Designing a minibinder against a DUF2442 domain-containing protein

A tyrosine marks this site on a DUF2442 domain-containing protein from Bacteroidota. It shares a loop with a proline and two serines, beside strands that carry a histidine and a run of acidic residues. The binder is a 94-residue miniprotein. All structures here are computed, and every verdict on binding is a prediction from a modeled interface, not a measurement.

Target sequence: MGLFKDNITVDIDDNYLYLVIDNITYNFELKKISQRLYNANISDKKKFVLSPSKYGIHWFAIDEDLSISALLKMQTDI

Starting binder: QKFRIIIYYRDPKGKRGKLEAERNSEDALKPLRKAAKSEEARKAIEETKGKLDEILKVEDPEKAEELAAEAEIILNEGFGPHLLFVFGVVPKNQ

The predicted pose of the binder on its target:
């Protein structure tokens, strides 16, 4: 659980959200994690900020929020 | 007072909103007190209040961000899986 101590890079395309943590890339299908994000245009998808503790990601054009810890927990349930 | 605090929230059903504290931390906390269903959540709210009150007094943006990070963790841990909280610290004059 070094999530809040380390660099997190967030990237996004039409279908996936990418989290890069300690050089490991985690992929998340947008339609599984947020229909609002999936339906947004690519410009709005890229309008995000990390929260102060890096607990969440806020998309300010579409008022969407996702928890990074919750996303990482989804990866263990493949 | 150099900063205001925004707390974005989302429940598991996807309902969302925001709470704002500009002059008084209670502007953001009063709805949370009504939503709290456990002593753990109530304790988290009071610890969060202490951090927000400090943010409203400080002038250093790095200190404000540190306090916000601490409050964000406290509030999310205290409410468990019921709500997600995402904080923002915004300069009033910028």
């Amino acid at each position: 659980m070094g999530l809040f101590k380390d660099n997190i890079t967030v990237d996004i395309d039409d279908n996936y959200l990418y989290l890069v943590i300690d050089n490991i890339t985690y992929n998340f299908e947008l339609k599984k994690i947020s229909q609002r994000l999936y339906n947004a245009n690519i410009s709005d998808k890229k309008k995000f900020v990390l929260s102060p503790s890096k607990y969440g990601i806020h998309w300010f054009a579409i008022d969407e929020d996702l928890s990074i810890s919750a996303l990482l927990k989804m990866q263990t349930d493949i | 007072q150099k900063f205001r605090i925004i707390i974005y929230y989302r429940d598991p059903k996807g309902k969302r909103g925001k709470l704002e504290a500009e002059r008084n931390s209670e502007d953001a906390l009063k709805p949370l007190r009504k939503a709290a269903k456990s002593e753990e959540a109530r304790k988290a709210i009071e610890e969060t209040k202490g951090k927000l009150d400090e943010i409203l007094k400080v002038e250093d943006p790095e200190k404000a961000e540190e306090l916000a990070a601490e409050a964000e963790i406290i509030l999310n841990e205290g409410f468990g899986p019921h709500l997600l909280f995402v904080f923002g610290v915004v300069p009033k004059n910028q």

At the start, the binder's helix 3 lies along the target loop from Ser51 to Tyr55. Its strands face the target's His58 and the stretch from Asp63 to Ser67. Each design is made from and compared with the baseline, the best design so far.

1. Y8F with G88Q is predicted to be helpful. On binder strand 1, Phe8 rests against the target's His58 as Tyr8 did, so that contact needs no hydroxyl. Position 88, on strand 3, has no lasting contact with the target as either residue. The binder's Arg10 also comes to lie against the target's Asp65. These small differences do not reveal which change matters, and both enter the baseline.

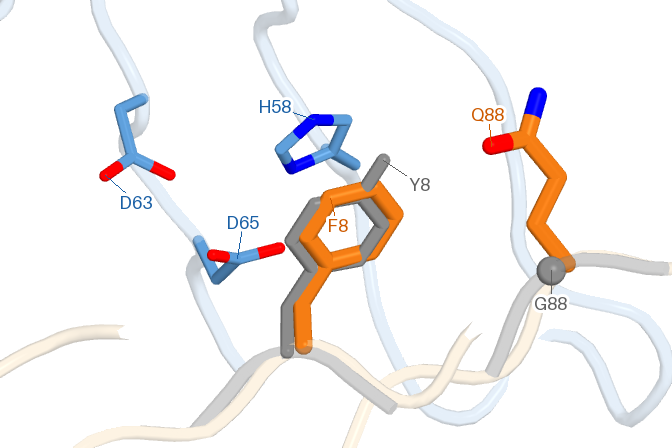
Y8F and G88Q with the target's His58, Asp63 and Asp65, showing old side chains in gray, new ones in orange and target residues in blue. Throughout, dashed lines are the polar contacts of just the one model drawn; the text counts only contacts that most of the models share.

2. F8Q, E65Y and E72R together bring a large predicted loss. The binder can no longer be placed reliably, so only the old contacts offer clues. Its Phe8 meets the target's His58, and its Glu65, on helix 3, touches Pro52. Further along that helix, Glu72 hydrogen-bonds to the target's Ser51 and Ser53, including the Ser53 backbone, and leans on Tyr55. Arginine is longer and donates hydrogen bonds where glutamate accepts them, making E72R a plausible cause, though it is not tested alone. The baseline stays.

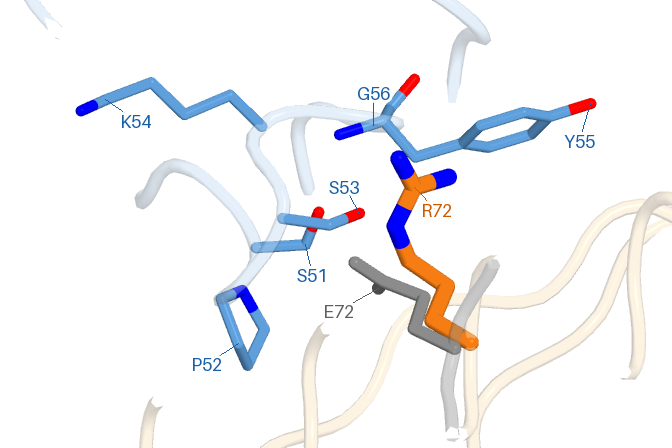
E72R overlaid on the earlier design's pose, beside the target's Ser51, Ser53 and Tyr55.

3. With E72R, N76G and L84E, the binder is far less likely to bind, by the model. Again no dependable pose emerges. All three original residues touch the target's Tyr55, and Leu84, on binder strand 3, also lies across the target's Asp65, Leu66 and Ser67. Besides reversing the charge at 72, the changes strip a side chain from helix 3 and put an acid where leucine sat beside an aspartate. Any of these could be costly, and none is kept.

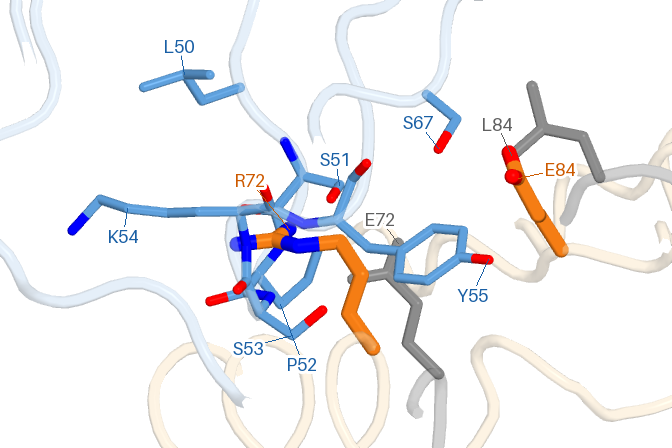
E72R and L84E overlaid on the earlier design's pose, with the target's Ser51, Ser53, Tyr55 and Ser67.

4. E65M and K92E are predicted to boost binding. The binder's Met65 touches the target's Pro52, as Glu65 did. A flexible nonpolar chain is a natural partner for a proline ring, which may explain the gain. Binder loop position 92 stays clear of the target before and after, but a contribution from its charge reversal cannot be excluded. Both changes are carried forward.

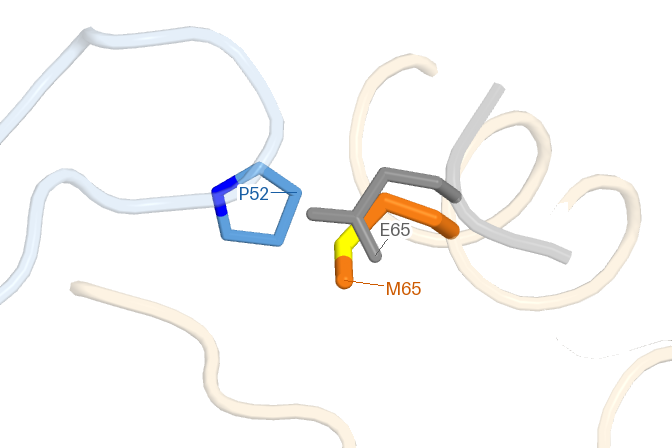
E65M beside the target's Pro52.

5. F8W, L84F and V86Y are predicted to be very harmful. On the binder's strands, Trp8 loses the contact with the target's His58, while Tyr86 reaches that histidine and keeps valine's contact with Asp65. Phe84 still meets the target's Asp65, Leu66 and Ser67 but lets go of Tyr55. Enlarging all three side chains may be more than this face can accommodate. The baseline is unchanged.

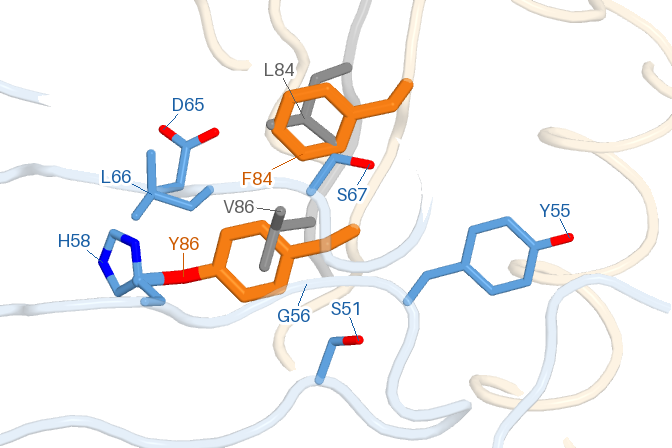
L84F and V86Y with the target's Tyr55, His58, Asp65, Leu66 and Ser67.

6. A steep predicted loss follows R10H, E72R and N76E. The model finds no convincing placement for this binder. In the baseline, Arg10 on binder strand 1 forms salt bridges with the target's Asp63, Glu64 and Asp65 and a hydrogen bond to the Asp63 backbone. Histidine is shorter and mostly neutral, so it is unlikely to replace them. The other two changes alter the helix residues that meet the target's serines and Tyr55, so both parts of the interface are disturbed at once. All three are dropped.

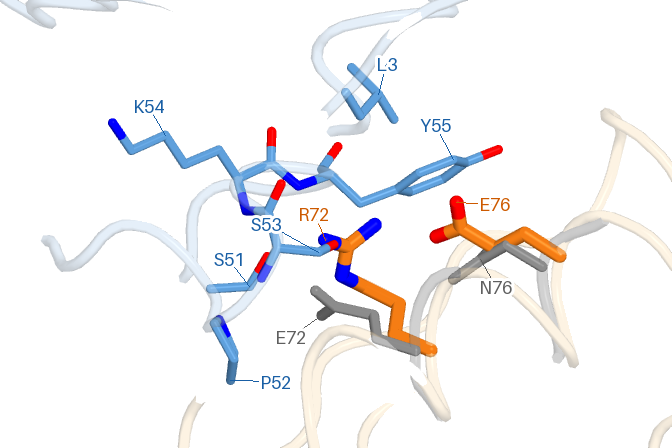
E72R and N76E overlaid on the earlier design's pose, near the target's Ser51, Ser53 and Tyr55.

7. A68F plus F85W is predicted to diminish binding sharply. The pose becomes too uncertain to read. Ala68, on binder helix 3, sits against the target's Pro52, where a phenyl ring may have no room. Phe85, on strand 3, only grazes the target's Tyr55, though tryptophan there could upset the binder's own packing. Neither change is adopted.

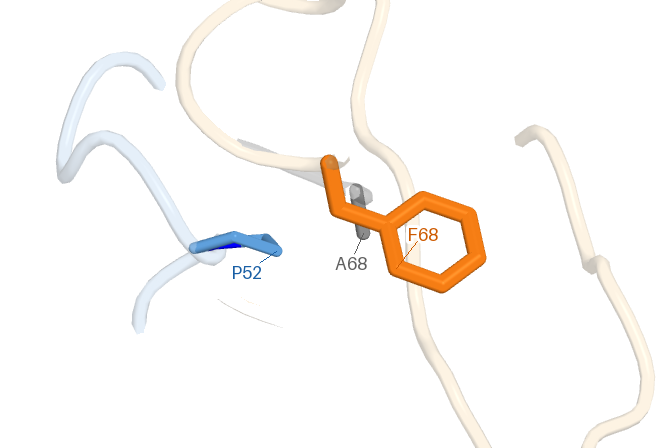
A68F next to the target's Pro52.

8. R10G and L84S make the binder much less likely to bind, by the model. The binder's Gly10 has no side chain to pair with the target's acids, and its Ser84 only brushes the target's Ser67 and Ala70. The binder moves, and its unchanged Glu72 and Asn76 no longer lie against the target's Tyr55. This suggests that one or both of the replaced strand residues help hold the helix in position. The baseline stands.

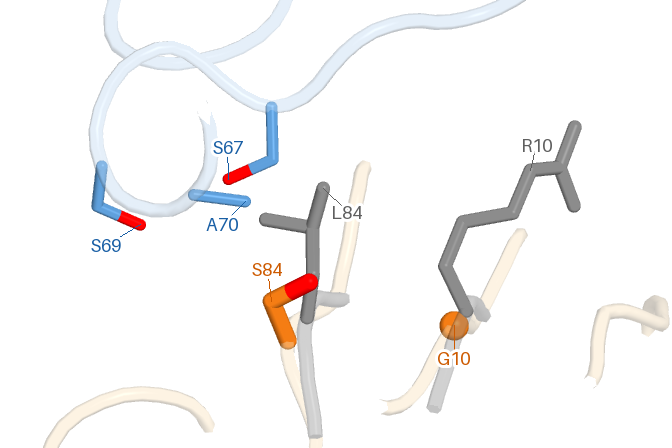
L84S and R10G, with the old binder overlaid on the new pose and the target's Ser67, Ser69 and Ala70 drawn.

9. For N76T, L84I and F87K, the predicted loss is large. The binder settles in a different position. Its Thr76 still meets the target's Tyr55, but Ile84 gives up leucine's contacts and just skims Pro52. Lys87, on strand 3, lies against the target's Phe60, whereas Phe87 covered Pro52. The binder's Leu83 picks up the target's Gly56 and its Phe85 picks up Ser51 and His58, while its Val86 leaves Asp65. The new contacts apparently do not make up for the old, and the design is set aside.

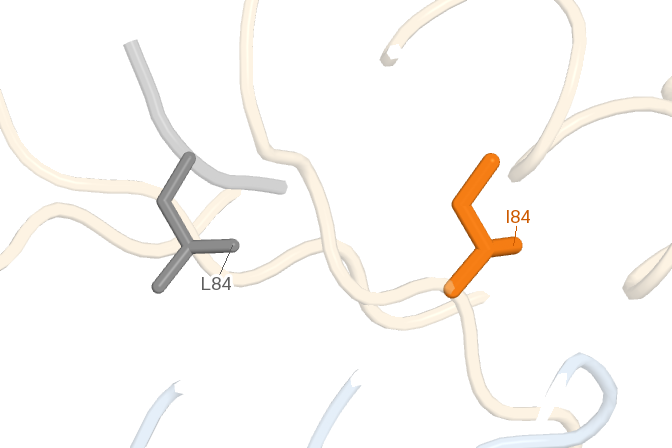
L84I, with the old binder overlaid on the new pose and no target residue near enough to draw.

10. R16E with E72D is predicted to be strongly harmful. No trustworthy pose remains. Arg16, on binder strand 2, forms a salt bridge with the target's Glu64, despite lying against the like-charged Arg36. Glutamate might suit Arg36 but would repel Glu64. Asp72 keeps its charge yet is one carbon shorter, and may fall short of the target's serines. The two effects cannot be separated, and the baseline holds.

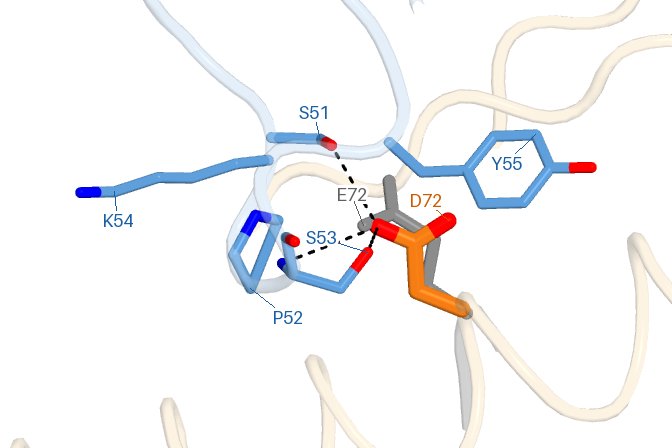
E72D with the target's Ser51, Ser53 and Tyr55.

11. K34E, M65F and L84I are predicted to diminish binding. Position 34, on binder helix 1, is away from the interface, and Phe65 keeps methionine's contact with the target's Pro52. The clearest difference is at binder position 84, where isoleucine retains the target's Tyr55 and Ser67 but loses Asp65 and Leu66. Isoleucine branches closer to the backbone than leucine, so shape may matter here as well as hydrophobicity. The changes are not kept.

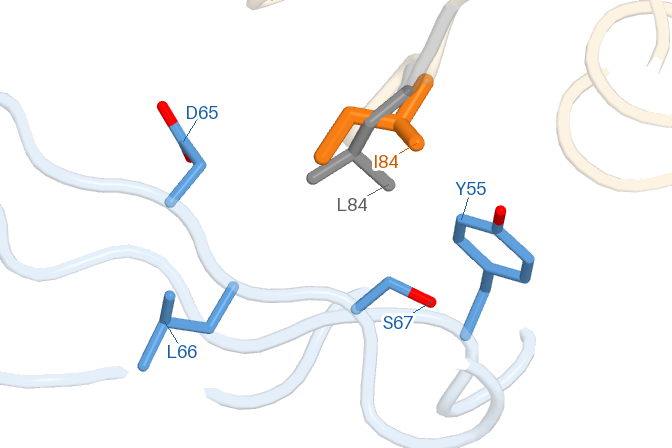
L84I with the target's Tyr55, Asp65, Leu66 and Ser67.

12. A68L and F85L give a predicted loss. The binder's Leu68 touches the target's Pro52 as alanine did, and Leu85 is as marginal to Tyr55 as phenylalanine was, so the contacts do not explain the result. Crowding at position 68 would be consistent with design 7, but both designs also change position 85. The baseline remains.

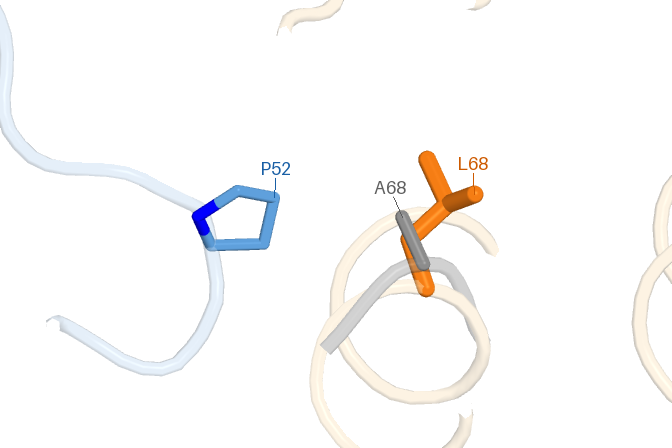
A68L beside the target's Pro52.

13. With A28L, V58T and L83F, the binder is more likely to bind, by the model. Position 28 is on binder helix 1, and positions 58 and 83 are in binder loops. None holds a persistent contact with the target before or after, so the interface offers no explanation. An effect on the binder's own fold is possible. All three join the baseline.

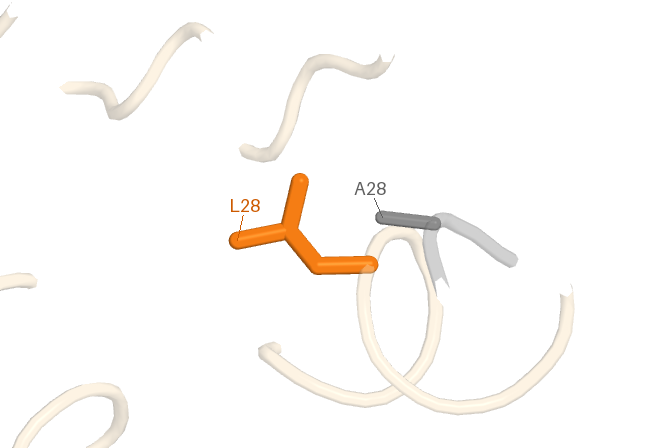
A28L, with no target residue near enough to draw.

14. A68V and L84F lead to a large predicted loss. The binder's Val68 still touches the target's Pro52. Its Phe84 keeps all of leucine's partners and adds the target's Gly56, and its Val86 gains Ser51. The contacts give no clear reason for the loss, and a broader footprint need not be a better fit. Valine is less suited to a helix than alanine, and the ring at 84 may sit awkwardly. Both changes are left behind.

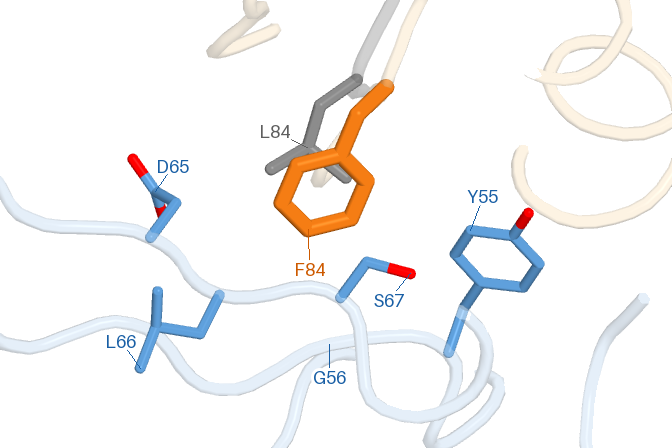
L84F with the target's Tyr55, Gly56, Asp65, Leu66 and Ser67.

15. E72Q and Q88F are predicted to diminish binding greatly. The model cannot settle on a pose. The binder's Gln88 is at the very edge of the target's Val49, whereas its Glu72 is hydrogen-bonded into the serine loop. Glutamine keeps the length but loses the charge and trades an acceptor oxygen for a donor group. That suggests the carboxylate itself matters, although Phe88 may share the blame. The baseline is retained.

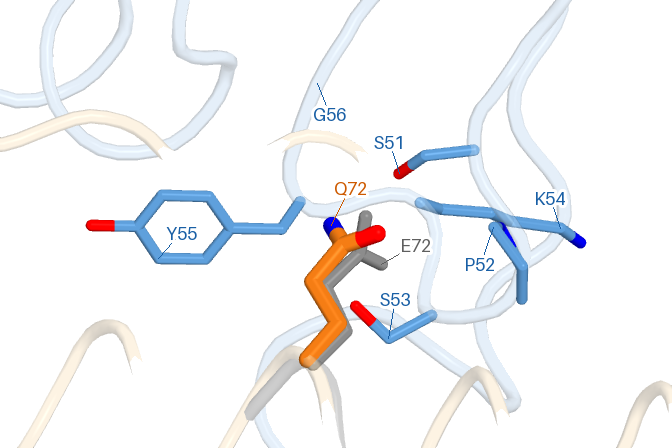
E72Q overlaid on the earlier design's pose, with the target's Ser51, Ser53 and Tyr55.

16. F8Y, P12S and L84Y are predicted to be very harmful. The binder's Tyr8 lies against the target's His58 and Asp65 and hydrogen-bonds to the histidine. Its Tyr84 touches the target's Tyr55, Leu66 and Ser67 and hydrogen-bonds to the Asp65 backbone. Binder loop position 12 stays off the target. The added bonds do not account for a loss. Possibly the hydroxyls cost more to remove from water than they return, or Ser12 loosens a loop that proline stiffened. None of these changes is kept.

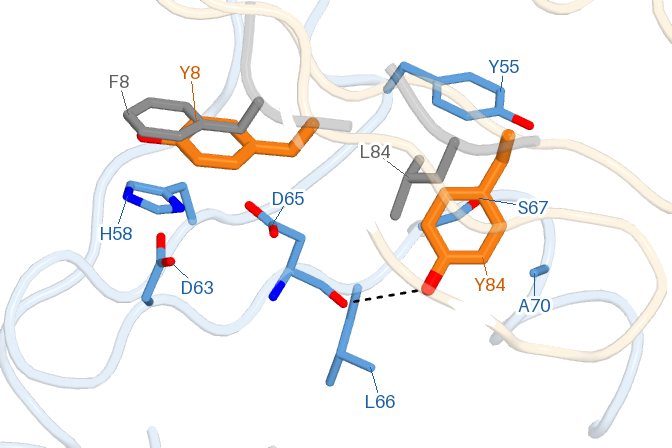
L84Y and F8Y with the target's Tyr55, His58, Asp65, Leu66 and Ser67.

The best design overall is design 13, which carries Y8F, A28L, V58T, E65M, L83F, G88Q and K92E. Its modeled interface is confident, and it is predicted to bind far better than the starting design.

Final binder: QKFRIIIFYRDPKGKRGKLEAERNSEDLLKPLRKAAKSEEARKAIEETKGKLDEILKTEDPEKAMELAAEAEIILNEGFGPHFLFVFQVVPENQ

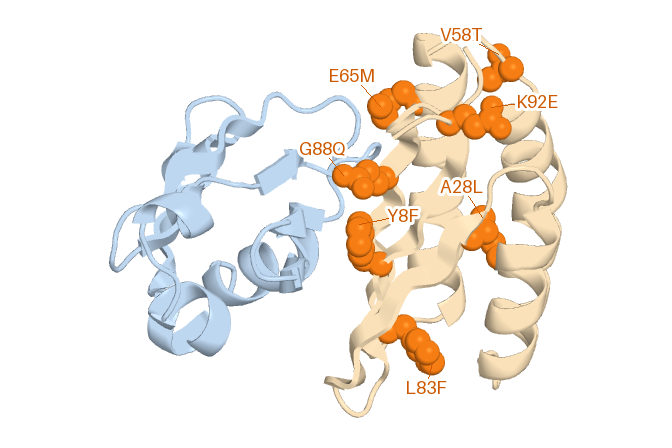
The final complex, with the target in pale blue, the binder in pale orange and side chains that differ from the start as orange spheres.

Every design combines changes, so the preferences at single positions are inferences. At the target's serine loop, the predictions favor glutamate at binder position 72, with the reach and charge to hydrogen-bond to Ser51 and Ser53. Designs with arginine, aspartate or glutamine there all lose a reliable pose. Around the target's Pro52 they favor nonpolar binder residues: Met65, Phe87 and the small Ala68 and Ala69, with Ile73 nearby against Ser53.

The target's Tyr55 is best met by the binder's Asn76 and Leu84, with the leucine also spanning the target's Asp65 to Ser67. Every design that replaces this leucine, whether with a polar, aromatic or differently branched residue, is a predicted loss. On the neighboring strands, the predictions favor the binder's Phe8 against the target's His58, a compact Val86 against Gly56 and Asp65, and positively charged Arg10 and Arg16 toward Glu64. They argue against removing those charges, altering Glu72, or adding bulk at binder positions 68 and 84, even when it brings extra contacts.